# Mutations at the interface of an antibody Fv with a fungal cytochrome c oxidase subunit

## The starting design and its pose

The starting design is an antibody Fv of 233 residues, set against a largely helical face of a cytochrome c oxidase subunit from Basidiomycota. Structures and outcomes alike are computed: modelling of the complex, not an assay, decides each verdict.

Target sequence: MSDSSEQKSYTLQTASFDARFPNQNQTKHCWQNYVDYHRCINAKGEDFVPCKQFFRAYNSLCPNEWIAKWDEQRESNSFPASLEP

Starting design: VH: EVQLVQSGAEVKKPGSSVKVSCKASGGNFRYDVISWVRQAPGQGLEWMGVILVKRGTTNYAQKFQGRVTITADESTSTAYMELSSLRSEDTAVYYCARRLMGKFEPPGIYWGQGTLVTVSS VL: NFMLTQPHSVSESPGKTVTISCTRSSGKIEYSSVQWYQQRPGSAPTTVIYENNKRPSGVPDRFSGSIDSSSNSASLTISGLKTEDEADYYCQSWLLSRLITVFGGGTKLTVL

The predicted pose of the binder on its target:
Amino acid sequence: MSDSSEQKSYTLQTASFDARFPNQNQTKHCWQNYVDYHRCINAKGEDFVPCKQFFRAYNSLCPNEWIAKWDEQRESNSFPASLEP
Amino acid sequence: EVQLVQSGAEVKKPGSSVKVSCKASGGNFRYDVISWVRQAPGQGLEWMGVILVKRGTTNYAQKFQGRVTITADESTSTAYMELSSLRSEDTAVYYCARRLMGKFEPPGIYWGQGTLVTVSS
Amino acid sequence: NFMLTQPHSVSESPGKTVTISCTRSSGKIEYSSVQWYQQRPGSAPTTVIYENNKRPSGVPDRFSGSIDSSSNSASLTISGLKTEDEADYYCQSWLLSRLITVFGGGTKLTVL
């Protein structure tokens, strides 16, 4: 697992999900819903009902370790993408 | 089909602890958000805290911070609330409530039957 | 950090319509997720409205929920009142990102 097109700052679990059928769609959907949740609540407020669909999706799709790391990054202003709406 | 069944009534002495259980059936317990709520005699509903079962993340109402611990065991589909340093004013019916939050579940909020905890000497 | 305020009691005759209000002290109610619970004497609460205006399976359509942005309030409306509707009613909202839940003080509905 040498140099991939992904940045070397982290290792994704995509290869361990399904070695014969890589599940990039689940990984992409996990990330997209996590980011969309936080963009949504930044734009509309923390209790805005439509934002909760993104929470339901990322909580179901994402491994706990990834969520914990991304939460920590947001709290320390080191998250690797913009959360501006 | 979605149910919550709580442990039976308890009588406790001041200064002791109580641990109330809440066993879920139906739905997917892993994705539940479970709140604990109490009701003293003749009073309204008082929120105590919550657990996000999958992550184990909790938050407690300020009034109970330091005395309440909420946990969940996915292997038995059971949530727990433990309240320590009991006082007579902790006499109440204690409820668990589950909010179904799985991506493919219809949303819903379901209540346990309640557990009477009586604190007396 | 907000409060939900309900009237202490309301009453109305069988067959009529009652509305129970739930006013939010700060922040916009129109963005809220508001639940309504019914609690009959000696019983656990049950959900009659979730997410502002949705009914769980088995809840009759004479129960409805609404939001009024001008008064910053939610309402539970019960039409065709029946004597079995006599209960305490609680509104509730929550902040998912902070895992915070807020209950209203409850409203006793008397059906005369």

HC and LC mark residues of the binder's heavy and light chains. Numbering is sequential along each chain shown.

The light chain covers the target loop from Glu46 to Phe48 and its flanking helices. LC Arg24 and LC Arg98 form salt bridges with target Asp47 and Glu46, respectively, while LC Trp94 and LC Leu96 rest against target Lys52. The heavy chain continues the footprint, from HC Leu52 and HC Met101 on target Phe55 to HC Arg55 at target Asp71. Each round mutates the template, meaning the best design so far, and is judged against it.

## The contacts from target Phe55 to Asp71

Round 1 tests HC Tyr31→His in CDR-H1, and the variant is likely to bind the target less avidly than the template. The tyrosine lies against target Ser60, whereas the histidine variant cannot be placed with confidence. Histidine keeps an aromatic ring, but a smaller and more polar one, which may cover this patch less well. The template stands.

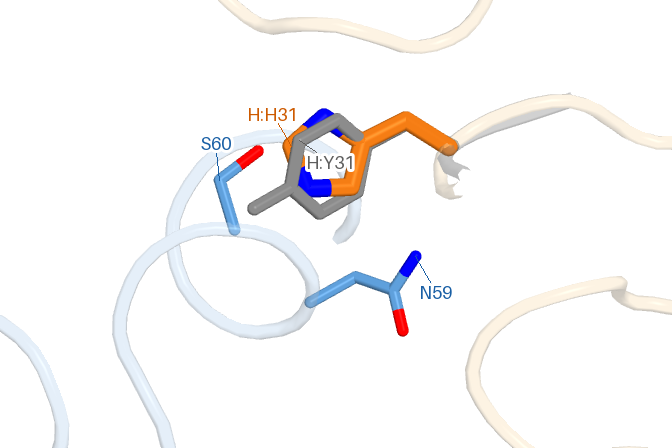
HC Tyr31→His is overlaid on the template's pose near target Asn59 and Ser60, with the old side chain in gray, the new one in orange and target residues in blue. The close-ups each come from a single predicted structure, whose polar contacts are dashed; the discussion ignores those that don't recur across predictions.

Round 2 combines HC Tyr31→Asp with HC Pro107→Leu, and this binder is predicted to underperform the template. Before mutation, the tyrosine meets target Ser60 and the CDR-H3 proline only grazes target Arg56; afterwards, no reliable pose emerges. Exchanging a ring for a short carboxylate could cost packing, and removing a proline could loosen the loop. The two effects cannot be separated, and neither mutation is kept.

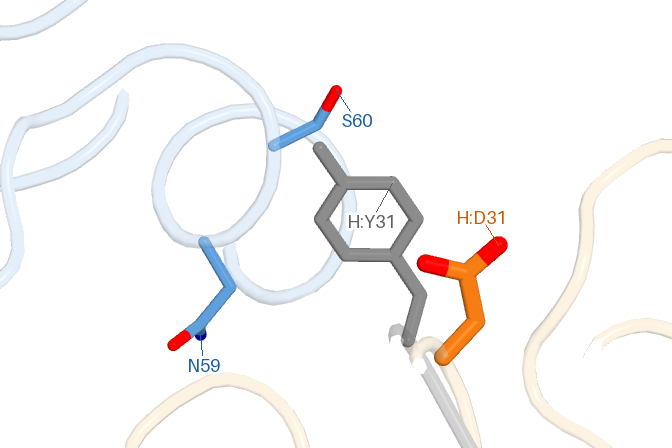
HC Tyr31→Asp is shown with target Asn59 and Ser60.

In round 3, HC Met101→Val is put into CDR-H3, and predicted affinity for the target falls sharply. Methionine reaches the ring of target Phe55, but with valine the placement of the Fv becomes uncertain. Both residues are hydrophobic, so the likely difference is shape: valine is short and branches next to the backbone, where methionine is long and flexible. Methionine stays.

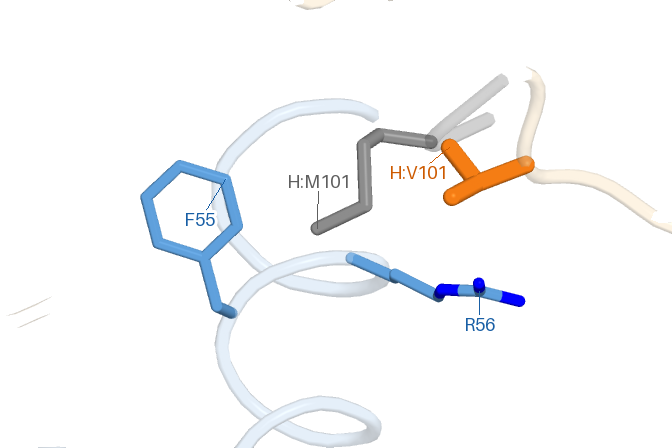
HC Met101→Val is overlaid on the template's pose beside target Phe55 and Arg56.

Round 4 makes LC Leu96→Val in CDR-L3, and modelled binding goes down steeply. Leucine lies against both target Lys52 and Phe55, while the valine variant has no dependable pose. The side chain is only one carbon smaller, which suggests that this contact depends closely on reach and branching. Leucine is retained.

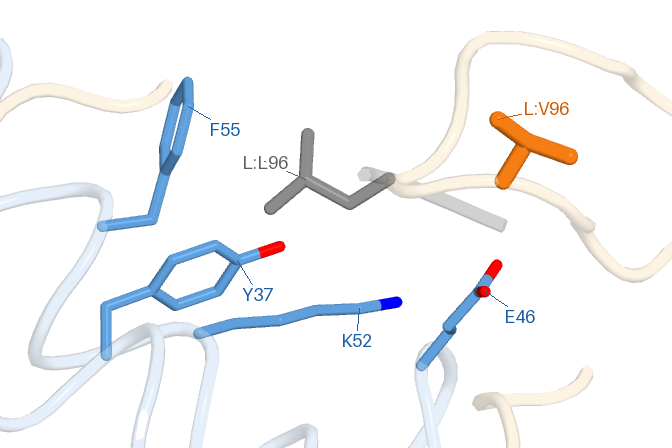
LC Leu96→Val is superimposed on the template's pose among target Tyr37, Glu46, Lys52 and Phe55.

What is modelled in round 5 is HC Arg55→Trp with HC Met101→Tyr, and the pair appears to impair binding severely. In the template, the CDR-H2 arginine leans on target Ile67 and pairs with target Asp71, and the methionine meets target Phe55. The variant's contacts cannot be assigned. Loss of the positive charge, or the bulk of either rigid ring, could be responsible, and both mutations are dropped.

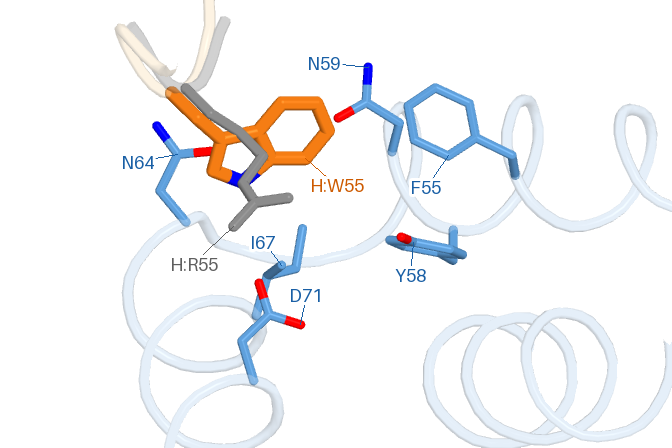
HC Arg55→Trp is overlaid on the template's pose with target Phe55, Tyr58, Asn59, Asn64, Ile67 and Asp71.

For round 6, HC Lys54→Glu with LC Glu51→Leu, the verdict is poorer predicted binding. The CDR-H2 lysine hydrogen-bonds to the backbone of target Asn59 and Cys62, and also to target Asn64. The CDR-L2 glutamate sits against target Val49. No trustworthy pose is obtained for the variant. A glutamate side chain cannot donate hydrogen bonds to backbone carbonyls as lysine does, which is a plausible cause, although the LC mutation may contribute. Neither is carried forward.

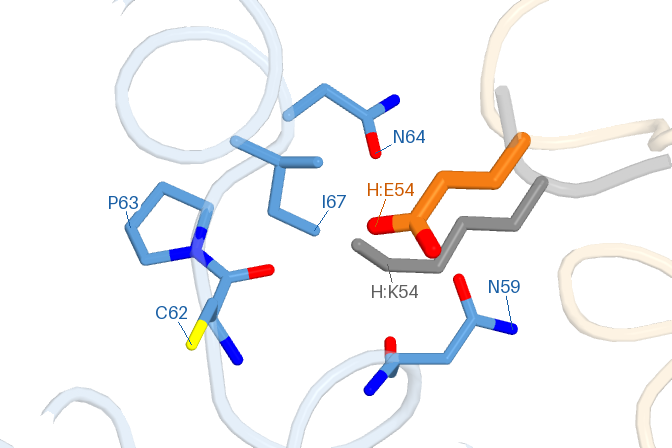
HC Lys54→Glu is laid onto the template's pose near target Asn59, Cys62, Pro63, Asn64 and Ile67.

Round 7 tests HC Arg55→Gly alone, and the variant is likely to bind far less avidly than the template. Glycine has no side chain to offer target Ile67 or Asp71, and it gives the backbone more freedom. The complex is no longer well defined, suggesting that this template leans heavily on the arginine, which remains in place.

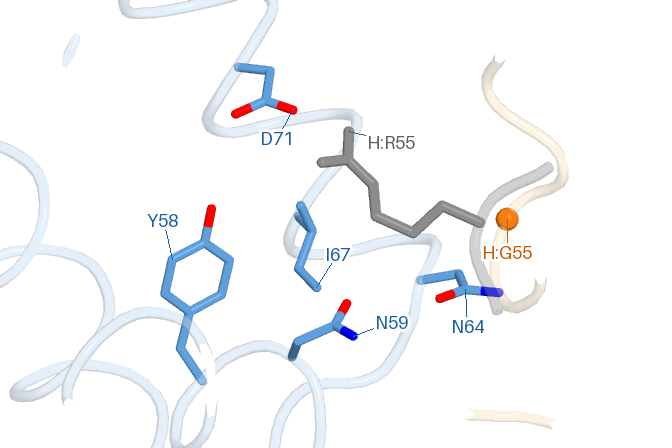
HC Arg55→Gly is overlaid on the template's pose with target Tyr58, Asn59, Asn64, Ile67 and Asp71.

## The charged sites at target Lys52, Glu46 and Asp71

Round 8 introduces HC Arg99→Glu in CDR-H3, and this binder is predicted to outbind the template. Arginine makes no steady contact with the target, whereas glutamate forms a salt bridge with target Lys52. That lysine also gains a salt bridge from LC Glu51 and packing from HC Met101, while losing its contact with LC Trp94. Reversing the charge probably makes the space between the chains more hospitable to a cation. The variant becomes the template.

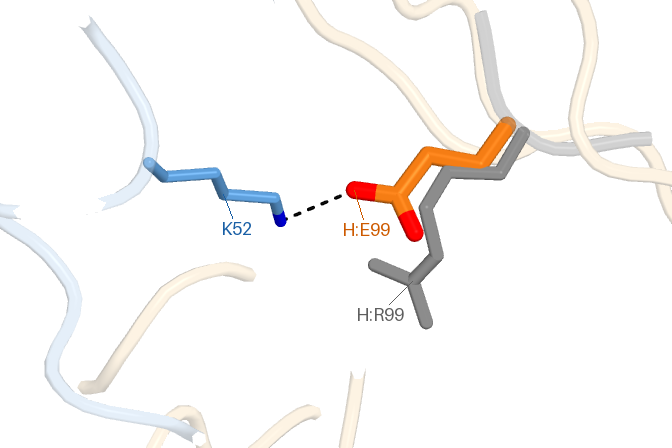
HC Arg99→Glu is shown with target Lys52.

When LC Arg98→Gln is put into CDR-L3 in round 9, predicted affinity falls a long way. Arginine lies along target Glu46 and forms a salt bridge with it; the glutamine variant cannot be positioned reliably. Glutamine can still donate hydrogen bonds but is shorter and neutral, so charge, reach or both seem to matter here. Arginine is kept.

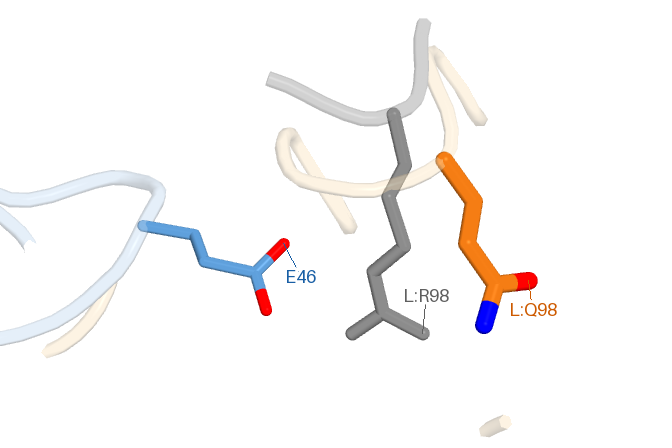
LC Arg98→Gln is superimposed on the template's pose beside target Glu46.

Round 10 makes HC Arg55→Leu, and computed binding goes down sharply. Leucine could in principle preserve the nonpolar contact with target Ile67, but it cannot pair with target Asp71, and the model settles on no convincing pose. The arginine apparently still matters in this template, and the mutation is set aside.

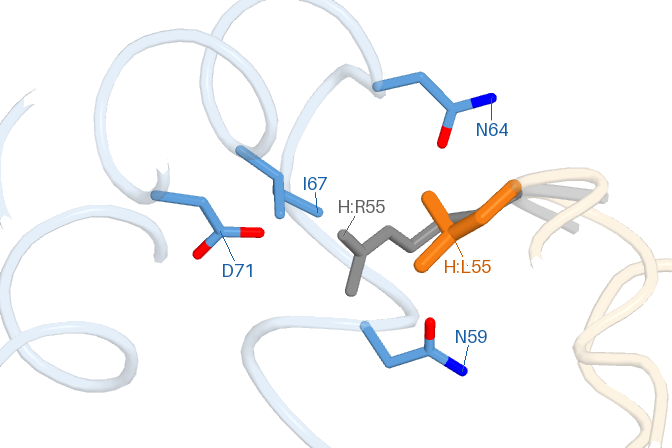
HC Arg55→Leu is overlaid on the template's pose near target Asn59, Asn64, Ile67 and Asp71.

Round 11 models HC Glu99→Tyr, which appears to impair binding. The salt bridge to target Lys52 gives way to a hydrogen bond from the tyrosine. LC Ser33 also picks up a hydrogen bond to this lysine, but the LC Glu51 salt bridge and the HC Met101 contact with it disappear. Glutamate thus ranks above both a basic and a neutral residue, which points to negative charge as the useful property. The template keeps HC Glu99.

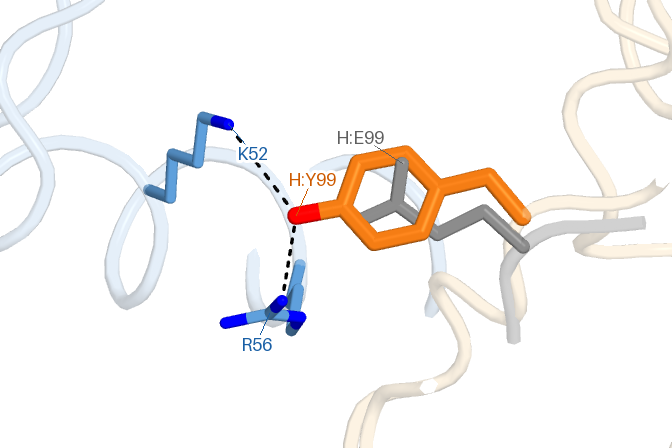
HC Glu99→Tyr is shown with target Lys52 and Arg56.

## CDR-H3 and CDR-H2 along the target helices

For round 12, HC Lys103→Leu with HC Pro106→Glu, the result is improved predicted binding. Leucine preserves the lysine's contact with target Ala57 and its backbone hydrogen bond to target Ser60, and additionally reaches target Leu61. The proline only brushes target Arg56, and the glutamate finds no consistent partner. Elsewhere, LC Ser97 comes to rest against target Glu46. The broader hydrophobic contact is an attractive explanation, but neither mutation is tested alone. Both enter the template.

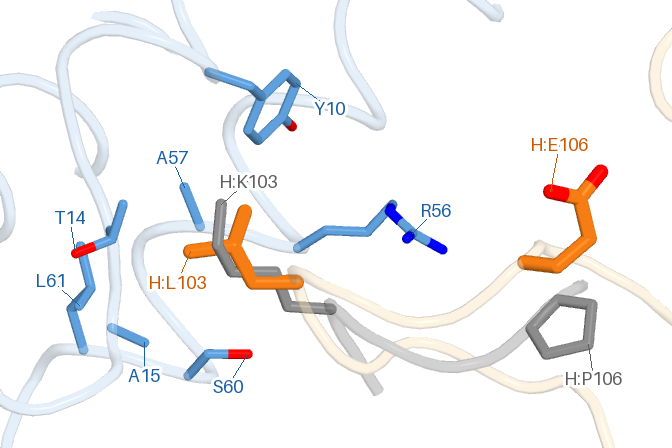
HC Lys103→Leu and HC Pro106→Glu are shown with target Tyr10, Thr14, Ala15, Arg56, Ala57, Ser60 and Leu61.

Round 13 applies HC Arg55→Leu to this new template, and the variant is likely to bind about as well as its parent. Leucine sits against target Asn64 and Ile67, the salt bridge to target Asp71 is gone, and HC Leu52 loses contact with target Phe55. The same mutation carries a large predicted cost in round 10, and the two backgrounds differ only at HC 103 and 106. One reading is that a better seated CDR-H3 lets the complex tolerate a loss elsewhere. With no advantage from leucine, arginine stays.

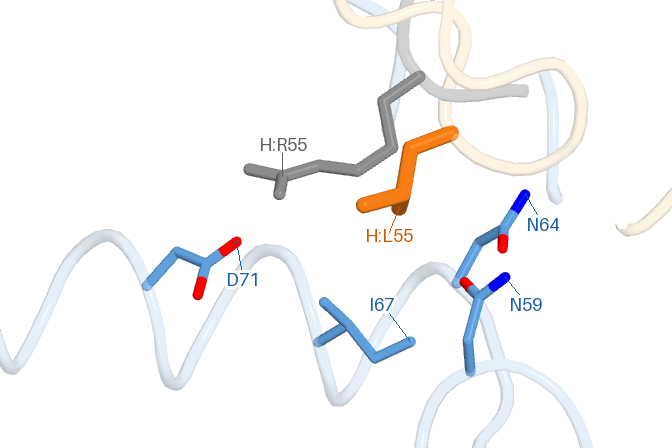
HC Arg55→Leu is shown with target Asn59, Asn64, Ile67 and Asp71.

With HC Met101→Leu in round 14, the binder is predicted to match the template. Methionine at this stage touches target Lys52, Phe55 and Arg56. Leucine keeps the latter two and adds a backbone hydrogen bond to target Arg56, while LC Ser97 loses its packing against target Glu46. Set beside the valine result on an earlier template, this suggests that the site needs sufficient aliphatic reach more than it needs sulfur. The template is unchanged.

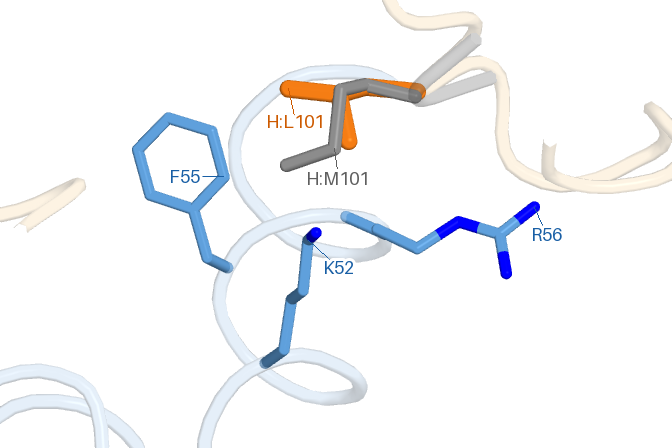
HC Met101→Leu is shown with target Lys52, Phe55 and Arg56.

## The light chain around target Glu46 to Val49

In round 15, LC Ser33→Asp is put into CDR-L1, and predicted affinity rises. Serine makes a backbone-to-backbone hydrogen bond with target Asp47; aspartate instead lies against target Val49 and forms a salt bridge with target Lys52. LC Glu51 and LC Leu96 gain packing against that lysine, and LC Leu96 adds a backbone hydrogen bond to target Asp47. LC Arg98 loses its packing against target Glu46 but keeps the salt bridge. The new carboxylate seems to extend an acidic pocket shared by both chains, and the variant becomes the template.

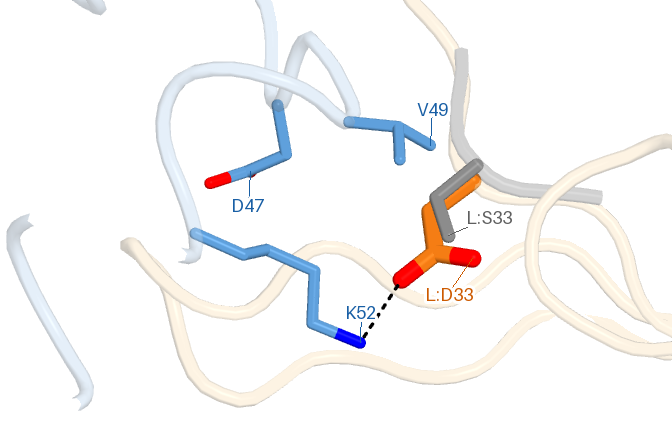
LC Ser33→Asp is shown with target Asp47, Val49 and Lys52.

Round 16 makes HC Leu100→Tyr and LC Ser97→Lys together, and modelled binding goes down by a wide margin. The leucine's backbone hydrogen bond to target Arg56 dwindles to a glancing contact from tyrosine. The serine bonds to target Asp47 through both backbone and side chain, whereas lysine merely rests against target Glu46. LC Tyr31 leaves target Lys44 and shifts its backbone bond from target Phe48 to Val49, LC Glu51 leaves target Val49, and LC Arg24 gains a salt bridge with target Asp47. Either larger side chain may disturb the fit of the loops, and neither is kept.

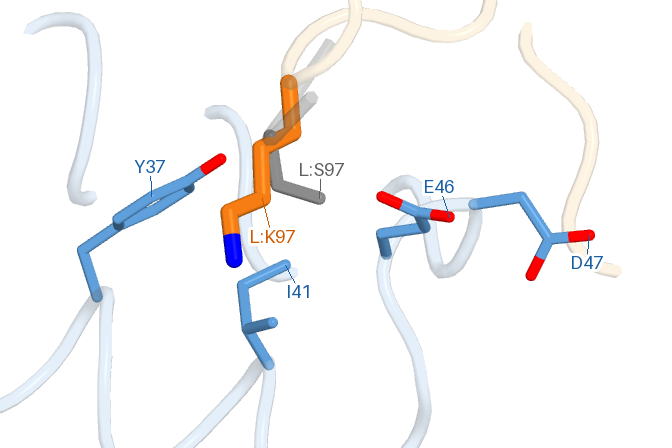
LC Ser97→Lys is shown with target Tyr37, Ile41, Glu46 and Asp47.

What is modelled in round 17 is LC Tyr31→Asn in CDR-L1, and it appears to leave binding essentially unaffected. Tyrosine spreads over target Lys44, Glu46 and Phe48, and its backbone bonds to that of target Asp47 and Phe48. Asparagine keeps the packing against target Lys44 and the backbone bond to target Phe48, and adds a hydrogen bond to the backbone of target Lys44. This polar contact may offset the lost ring surface. Tyrosine is retained.

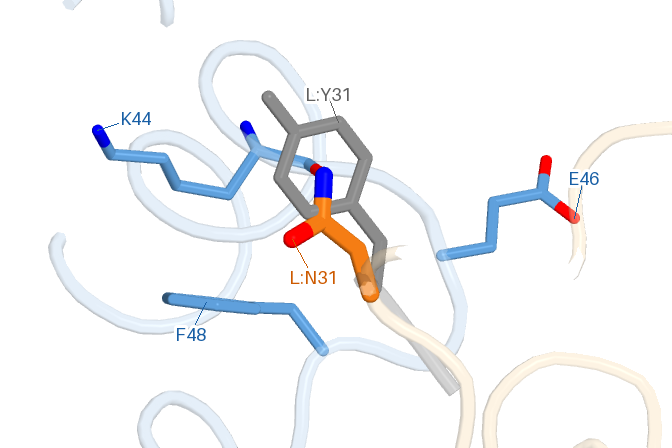
LC Tyr31→Asn is shown with target Lys44, Glu46 and Phe48.

## The interface as a whole

The best design is the round 15 variant, carrying HC Arg99→Glu, HC Lys103→Leu, HC Pro106→Glu and LC Ser33→Asp. Its predicted binding is far better than that of the start, and its interface is modelled with confidence.

Final design: VH: EVQLVQSGAEVKKPGSSVKVSCKASGGNFRYDVISWVRQAPGQGLEWMGVILVKRGTTNYAQKFQGRVTITADESTSTAYMELSSLRSEDTAVYYCARELMGLFEEPGIYWGQGTLVTVSS VL: NFMLTQPHSVSESPGKTVTISCTRSSGKIEYSDVQWYQQRPGSAPTTVIYENNKRPSGVPDRFSGSIDSSSNSASLTISGLKTEDEADYYCQSWLLSRLITVFGGGTKLTVL

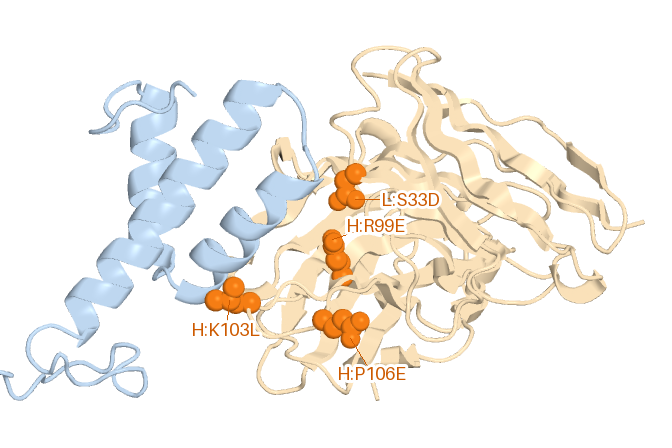
The whole final complex is shown with the target in pale blue, the binder in pale orange and the side chains that differ from the start as orange spheres.

The predictions favor a binder that surrounds target Lys52 with carboxylates, here HC Glu99, LC Asp33 and LC Glu51, and meets target Glu46 with the long cationic side chain of LC Arg98. At target Phe55 they favor aliphatic residues with enough reach: methionine or leucine at HC 101 and leucine at LC 96. HC Leu103 against target Ala57 and Leu61 is also favored, though only tested alongside HC Glu106, and tyrosine is preferred at HC 31. HC Lys54, HC Leu100 and LC Ser97 supply hydrogen bonds that seem worth preserving, on the evidence of paired mutations.

HC Arg55 is the safer partner for target Asp71, since leucine is tolerated in only one of the two backgrounds tested, while LC 31 accepts either tyrosine or asparagine. The predictions argue against valine beside target Phe55, arginine or tyrosine at HC 99, removing the charge at LC 98, and enlarging HC 100 and LC 97 together.